Side-chain swaps in an antibody against a Sinomicrobium protein

The target is the viral A-type inclusion protein from Sinomicrobium: MRYLRLSTLWFTICIALTACNDKPSPETKEYNKLFDEVIAVHDEVMPEMGKLNTLAEALKKQNDTTRNYQGILDSLQLSHKAMMDWMKDFSEKFPYGEFDPKNSEPEELQAKIEILKEEKTEVYEMRDLMQESIAKAEKQLDLR

The starting antibody Fv, with VH and VL each numbered sequentially: VH: EVQLQQSGTVLARPGASVKMSCEASGYTFTRYWMHWVKQRPGQGLEWIGAIKLDNGATSYIQKFKGKAKLTAVTSTTSVYMELSSLTNEDSAVYYCTLSILGLGIDYWGQGTLVTVSA VL: EIVLTQSPVTLSVTPGDSVSLSCRASRDISGLIHWFQQTSHESPRLLIKYANILESGIPSRFSGSGSGTDFTLSINSVETEDFGMYFCQQDLELPLTFGGGTKLEIK

In silico complex, binder last:
């Protein structure tokens, strides 16, 4: 009889602790929102990677010697490098499965949030560079 | 640590259907692609299709349209693949996989062996 | 669909040799190529992302190079645990495609 009461109390304590651990903090929600936004920006422009090389080859075939033509070629190459560099940097800072915001120390979670704010700025800058270089190349090639 | 846990070995008869599962642990984001890859004994890797966890979007290679059906549980990182009208050609290991950035595969499940025999 | 052609199909070497494995794409894939190792009956594991980025925990004897349509996985001083299958995968578009694989085997 008395042993059964102790077992019941133990089960109750375990259930309560588990339930408390499942609630997302405001900081966990912020982390997830920033992470999702950074990935969404990357996914928006990743399909354009093939265009960078296609447009560069098309510009080379036009055999144009103007300074504007070379500047556009350089910007396409810079855009490709910017994407590859960003992916390397992000993968090193956020390796998959090595950090769980729900089960992390508060100071580590906050530090990761600050890094994600920087990554957000960088991924938008990379996107804008890529989109601008593509637009300039398409205009130079008079693509319809 | 991330693990993709797949359901166990399946022994099936020709003409049957099989439904196998894959659950991603240690990560809860649903923006990722989960892909299914077939490997027959002594052969290479064959992409079957994928499902994007955040919106349920699917894509299949033509060979597997109507053959494979991918579904996801919207509240978890669990996906399912159903293969229908099984033949000897369906005997293989089926891997589920996870992509974080773009479409590049980052993690592989342990595989589900399907054996189809009369 | 983008076809990846790997060569050689089989490569027989002695531990300590340095080797290069080739993957050729049917069109420019903008460096969006990944390399996997599959030893024994285990699942493939990621070695190299985006042509030349070494995955965390992978020995530095592995490296990747190439651009456009031609990509190479290099192993400096092959070790006994390196024998197995090597696959490339393109990340540019669906459907995802893999090379046919290169078997690295002991001579």
């Amino acid at each position: 009889m008395r042993y059964l009461r102790l077992s019941t109390l133990w089960f109750t304590i375990c259930i309560a602790l588990t339930a408390c651990n499942d609630k997302p903090s405001p900081e966990t929600k912020e982390y997830n929102k920033l992470f999702d936004e950074v990935i969404a920006v990357h996914d928006e422009v990743m399909p354009e990677m093939g265009k960078l090389n296609t447009l560069a080859e098309a510009l080379k075939k036009q055999n144009d010697t103007t300074r504007n033509y070379q500047g556009i070629l350089d910007s396409l190459q810079l855009s490709h490098k910017a994407m590859m560099d960003w992916m390397k940097d992000f993968s090193e800072k956020f390796p998959y499965g090595e950090f769980d915001p729900k089960n992390s120390e508060p100071e580590e979670l906050q530090a990761k949030i600050e890094i994600l704010k920087e990554e957000k700025t960088e991924v938008y800058e990379m996107r804008d560079l890529m989109q601008e270089s593509i637009a300039k190349a398409e205009k130079q090639l008079d693509l319809r | 640590e991330v693990q993709l846990q797949q359901s166990g070995t399946v022994l099936a008869r020709p003409g049957a259907s099989v439904k196998m599962s894959c659950e991603a642990s240690g990560y809860t984001f649903t923006r990722y692609w989960m892909h299914w890859v077939k490997q027959r004994p002594g052969q290479g890797l064959e992409w079957i299709g994928a499902i994007k966890l955040d919106n349920g979007a699917t894509s299949y290679i033509q060979k597997f349209k109507g053959k494979a059906k991918l579904t996801a549980v919207t509240s978890t990182t669990s996906v399912y693949m159903e293969l229908s009208s099984l033949t000897n050609e369906d005997s293989a290991v089926y891997y589920c996989t996870l992509s974080i950035l773009g479409l590049g595969i980052d993690y592989w499940g342990q595989g589900t062996l399907v054996t189809v025999s009369a | 669909e983008i076809v990846l052609t790997q060569s050689p199909v089989t490569l027989s070497v002695t531990p300590g040799d340095s080797v290069s494995l080739s993957c050729r794409a049917s069109r420019d894939i903008s460096g969006l190529i990944h390399w996997f190792q599959q030893t024994s009956h285990e699942s493939p594991r990621l070695l190299i992302k985006y042509a030349n980025i070494l995955e965390s925990g992978i020995p530095s004897r592995f490296s990747g190079s190439g651009s456009g349509t031609d990509f190479t996985l290099s192993i400096n001083s092959v070790e006994t645990e390196d024998f197995g299958m090597y696959f490339c995968q393109q990340d540019l578009e669906l459907p995802l495609t893999f090379g046919g694989g290169t078997k690295l085997e002991i001579k």

All structures and binding effects here are computed, and none has been measured.

Q: VH Tyr27 rests against the target's Tyr96. Is VH Y27M predicted to help or harm binding?

A: Neither, really, so the starting design remains the current lead. Methionine makes no steady contact, but hydrogen bonds appear from VH Tyr107 to the target's Gly97 backbone and from VL Ser30 to its Asn53, perhaps offsetting the loss.

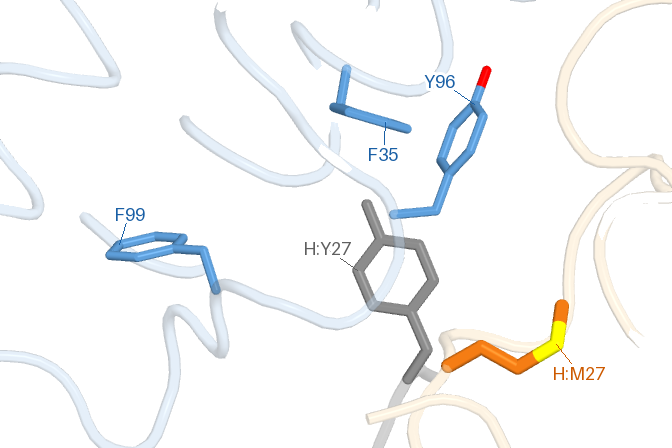
VH Y27M near target Phe35, Tyr96 and Phe99, with the old side chain gray, the new one orange and target residues blue. These views use one predicted model apiece and draw its polar contacts as dashes; the text goes by what most predictions agree on, which may be fewer bonds.

Q: VH Tyr32 grazes the target's Phe35, and VL Leu92 packs against its Gly50. Is VH Y32G/VL L92S a predicted improvement on the current lead?

A: No, a large step backward. The antibody no longer settles into a reliable pose. Both swaps remove bulk that may support the interface, but their effects can't be separated.

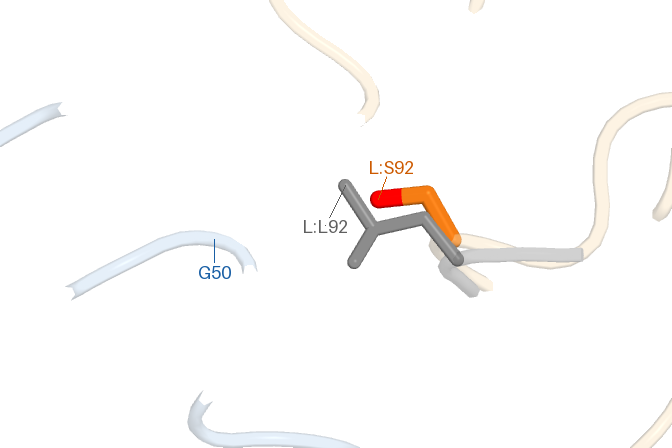
VL L92S beside target Gly50, laid onto the earlier pose.

Q: VH Arg31 lies against the target's Asp36 and Ala40, VH Tyr32 brushes Phe35, and VL Leu32 meets the target's Met46, Met49 and Met87. Does VH R31N/VH Y32F/VL L32F weaken or strengthen the modelled grip?

A: It weakens it greatly, leaving no convincing placement. A rigid ring may fit the methionines less well than leucine does, though either VH swap could also be responsible.

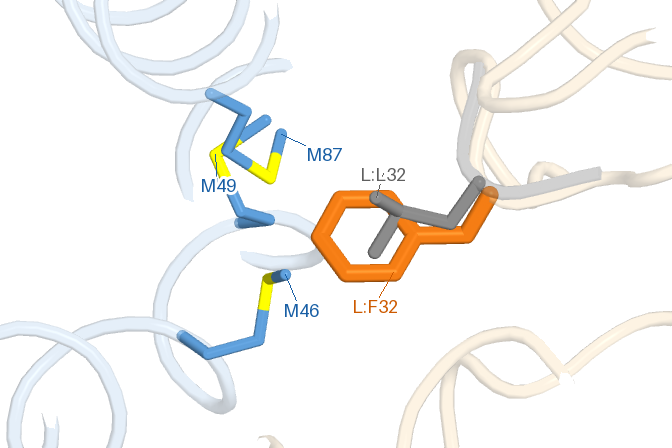
VL L32F among target Met46, Met49 and Met87, laid onto the earlier pose.

Q: VH Arg31 and VL Leu32 have those same contacts, and VL Tyr50 leans on the target's Met87. Should we expect VH R31N/VL L32Y/VL Y50F to help or harm?

A: It harms predicted binding, and the pose is again uncertain. This trial and the previous one share both VH Asn31 and an aromatic at VL 32, so either remains a suspect.

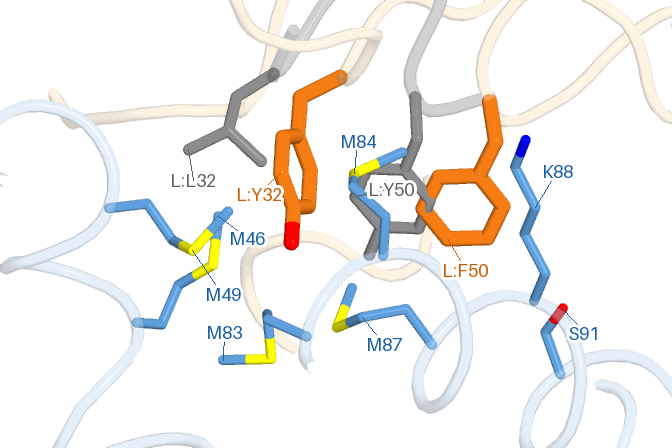
VL L32Y/VL Y50F near target Met46, Met49, Met84, Met87 and Lys88.

Q: VH Gly102 sits lightly against the target's His42 and Asp43, while VL Asp28 touches its Asn53. Is VH G102E/VL D28S expected to beat the current lead?

A: No, it falls far behind, with no dependable pose. Glutamate could crowd the loop and repel the target's Asp43, although the VL swap may contribute.

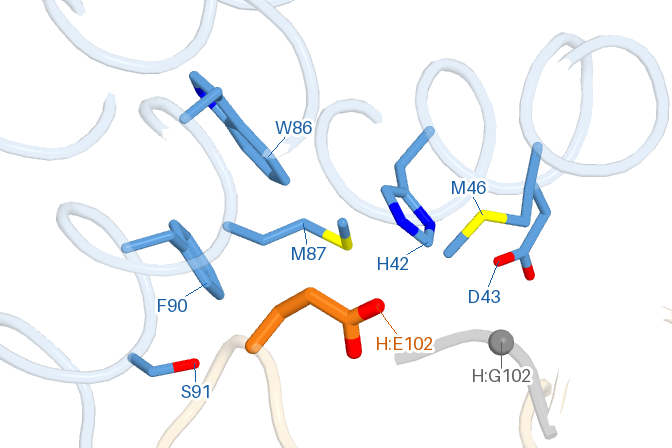
VH G102E near target His42, Asp43 and Met46, laid onto the earlier pose.

Q: VH Thr30 has no steady contact, VH Tyr107 packs against the target's Tyr96, and VL Ser30 touches its His80 and forms a backbone hydrogen bond there. What does VH T30S/VH Y107I/VL S30L do to the computed grip?

A: It strengthens it, and this becomes the current lead. VL Leu30 keeps the His80 contacts and also reaches the target's Met49 and Asn53. VH Ile107 still meets Tyr96, and VH Ser30 makes no steady contact. Elsewhere, VH Phe29 picks up the target's Asp36 while VH Leu98 leaves Tyr96. The leucine's wider nonpolar coverage at VL 30 is a plausible cause, but no swap is tested alone.

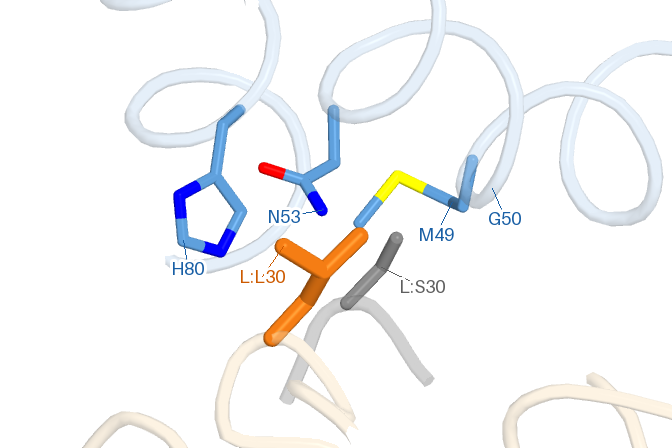
VL S30L beside target Met49, Gly50, Asn53 and His80.

Q: VH Ile100 nestles against the target's Phe35 and Tyr96, and VL Asn52 hydrogen-bonds to its Lys88. Does VH I100E/VL N52L help or harm in the model?

A: It harms badly, and no reliable pose emerges. Each swap looks mismatched: one puts a charge against aromatic rings, and the other takes a polar partner away from a lysine.

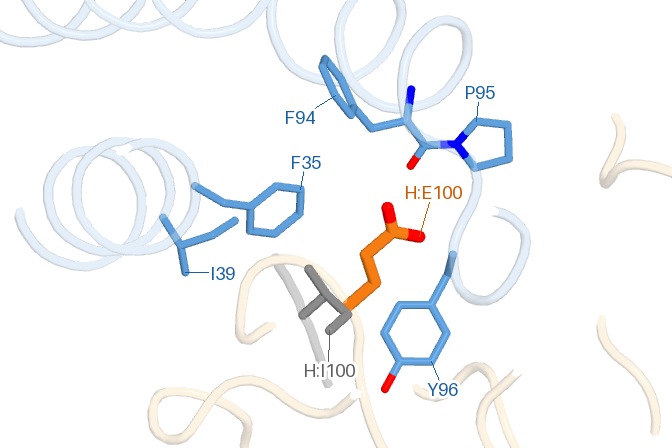
VH I100E near target Phe35, Ile39 and Tyr96.

Q: VH Leu103 has no steady partner, while VL Leu30 covers the target's Met49, Asn53 and His80. Is VH L103P/VL L30F a predicted advance?

A: No, a major setback, with the placement left in doubt. Proline may distort the third VH loop, or phenylalanine may be too bulky for the spot leucine fills.

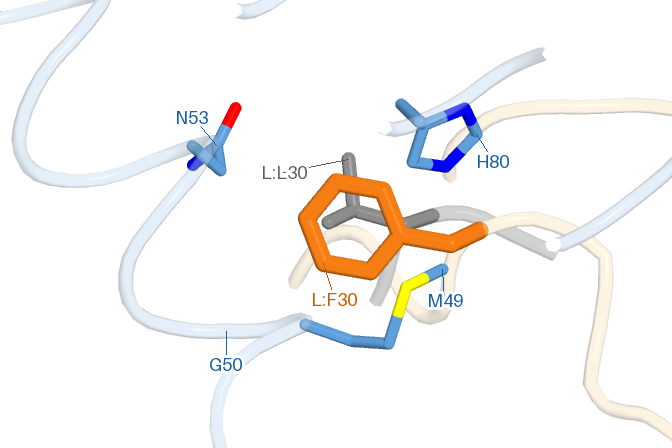
VL L30F beside target Met49, Gly50, Asn53 and His80.

Q: VL Ser56 hydrogen-bonds to the target's Glu98, and VL Leu92 now packs against its Met49. Does VL S56Y/VL L92V loosen or tighten the predicted hold?

A: It loosens it. Tyrosine lies against the target's Pro95 and Glu98 without the hydrogen bond, and the shorter valine loses steady contact. The new packing apparently cannot cover the losses.

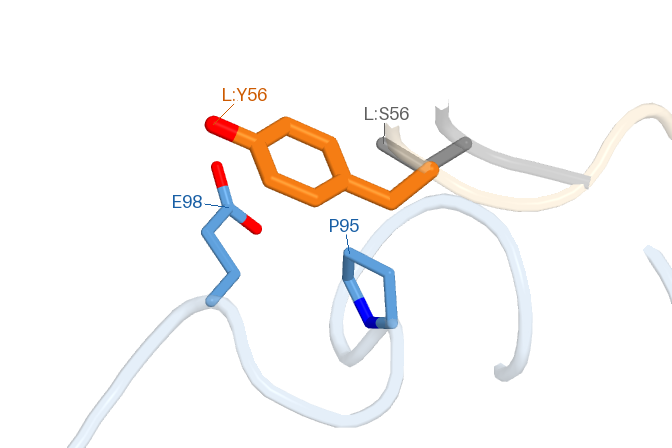
VL S56Y beside target Pro95 and Glu98.

Q: VH Arg31 touches the target's Asp36 and Ala40, and forms a salt bridge with that aspartate. Is VH R31S expected to help or harm?

A: It helps the prediction greatly and becomes the current lead. Serine hydrogen-bonds to Asp36 and packs against the target's Ile39. VH Val2 gains packing and a backbone hydrogen bond with the target's Gly97. VH Ile100 trades packing on Tyr96 for Ile39, and VH Leu101 leaves the target's Trp86 and stops packing on His42. A small polar side chain probably lets the antibody seat better, which can be worth more than an exposed salt bridge.

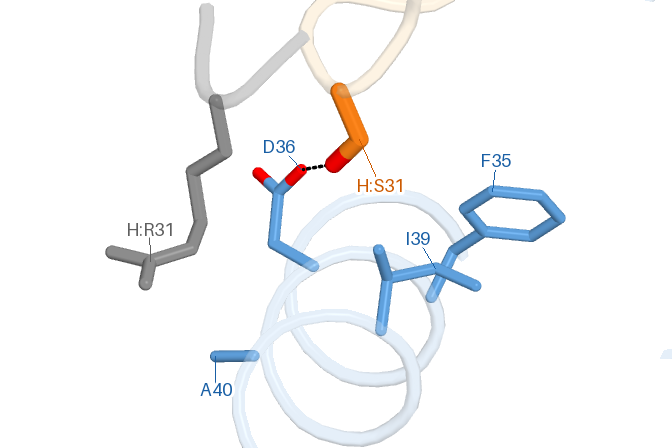
VH R31S near target Phe35, Asp36, Ile39 and Ala40.

Q: VH Ile107 rests on the target's Tyr96. Does restoring tyrosine with VH I107Y improve on the current lead in the model?

A: No, it is a big step backward. Tyrosine still meets Tyr96, but the previous rearrangement largely reverses: VH Val2 loses the target's Gly97, VH Ile100 returns from Ile39 to Tyr96, and VH Leu101 regains His42 and Trp86. With these neighbors, the larger ring seems to obstruct the new seating.

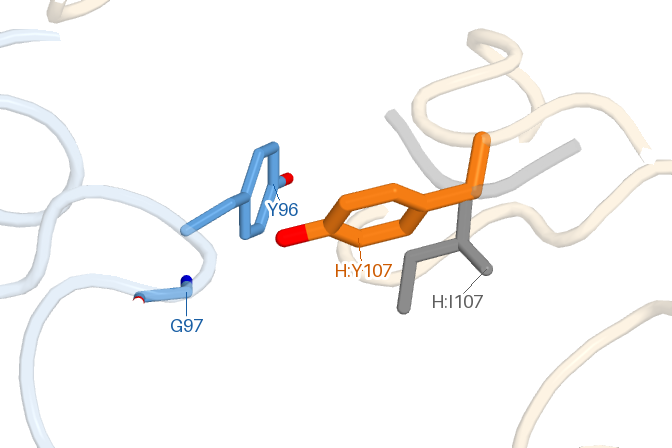
VH I107Y beside target Tyr96 and Gly97, with the old binder laid onto the new pose.

Q: VH Asp106 skims the target's Tyr96, while VL Asp28 and VL Leu92 touch its Asn53 and Met49, respectively. Does VH D106T/VL D28P/VL L92P weaken or strengthen the predicted grip?

A: It weakens it sharply. VH Thr106 still only skims Tyr96, VL Pro28 has no steady contact, and VL Pro92 meets the target's Met46. VH Lys52 gains a salt bridge to the target's Asp43, but VH Leu101 loses Met46 and VL Leu32 loses Met87. The prolines may reshape the VL loops, though the threonine can't be cleared.

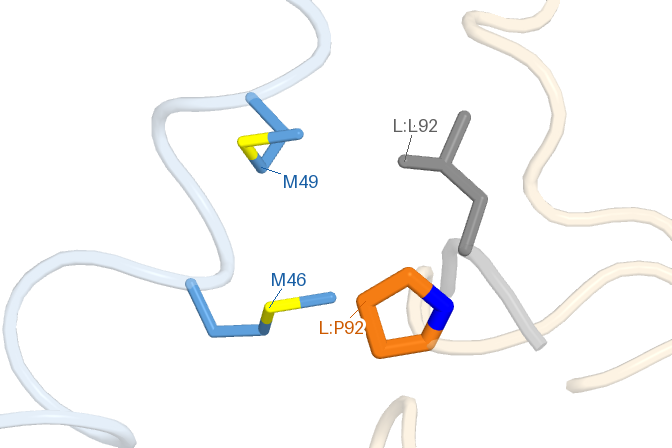
VL L92P near target Met46 and Met49.

Q: VH Ser99 makes only glancing contact with the target's Tyr96, and VH Ile107 packs against it. Is VH S99G/VH I107Y predicted to help or harm?

A: It helps, and takes over as the current lead. VH Tyr107 now covers the target's Tyr96 and Gly97. VH Gly99 hardly touches Tyr96, and VH Leu101 loses a backbone hydrogen bond to the target's His42. Since VH I107Y alone does badly on the same design, glycine makes the difference here, perhaps by giving the loop room or flexibility to accommodate the ring.

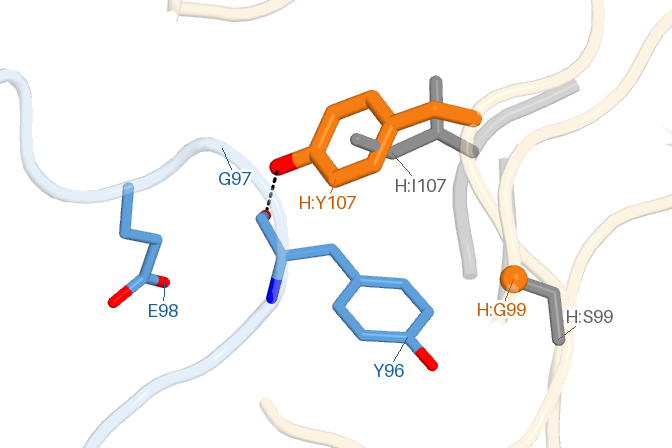
VH S99G/VH I107Y near target Tyr96, Gly97 and Glu98.

Q: VH Gly102 lightly touches the target's Met46 and Met87. Is VH G102M a computed improvement on the current lead?

A: No, it is much worse. Methionine packs against the target's Asp43 and Pro47, with a backbone hydrogen bond to Asp43. Despite some other gains, VH Ser31 loses the target's Ile39, VH Leu101 loses Met46, and VH Ile100 loses its backbone hydrogen bond to Tyr96. Together with the earlier glutamate variant, this suggests the loop has little tolerance for a long side chain here.

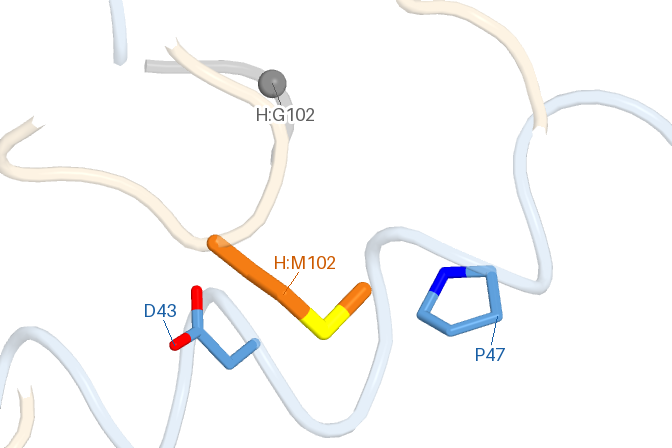
VH G102M beside target Asp43 and Pro47, with the old binder laid onto the new pose.

The best design carries VH T30S/VH R31S/VH S99G/VL S30L, with the original VH Tyr107 restored. It has a confidently modelled interface and is predicted to bind far better than the start.

Its sequence is: VH: EVQLQQSGTVLARPGASVKMSCEASGYTFSSYWMHWVKQRPGQGLEWIGAIKLDNGATSYIQKFKGKAKLTAVTSTTSVYMELSSLTNEDSAVYYCTLGILGLGIDYWGQGTLVTVSA VL: EIVLTQSPVTLSVTPGDSVSLSCRASRDILGLIHWFQQTSHESPRLLIKYANILESGIPSRFSGSGSGTDFTLSINSVETEDFGMYFCQQDLELPLTFGGGTKLEIK

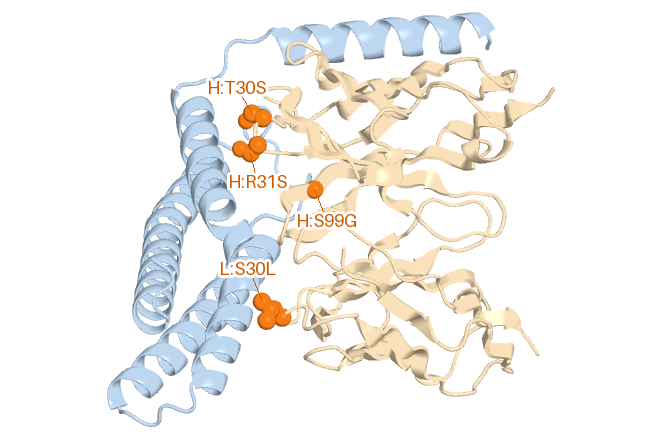
The final complex, with the target pale blue, the binder pale orange and side chains that differ from the start as orange spheres.

The predictions favor small polar residues facing the target's Asp36, where VH Ser30 and VH Ser31 both end up hydrogen-bonding. At the target's Tyr96 and Gly97, they favor VH Tyr107 paired with VH Gly99, supported by VH Val2, VH Tyr32 and backbone hydrogen bonds from the third VH loop. VH Tyr27 covers the adjoining target residues Phe99 to Pro101.

The target's helical face appears to want mostly aliphatic partners: VH Ile100 on Ile39, VH Leu101 on Met46, and VH Leu103 on His42, Met87 and Phe90. VL Leu30 and VL Leu92 share the target's Met49, while VL Leu32 and VL Tyr50 cover its Met84 and Met87.

The clearest things to avoid, by these predictions, are methionine at VH 102, arginine rather than serine at VH 31, and tyrosine at VH 107 alongside VH Ser31 without VH Gly99. Glutamate at VH 100 or 102, aromatics at VL 30 or 32, shorter residues at VL 92 and loop prolines also fare poorly, but only appear in combinations, so those warnings are less certain.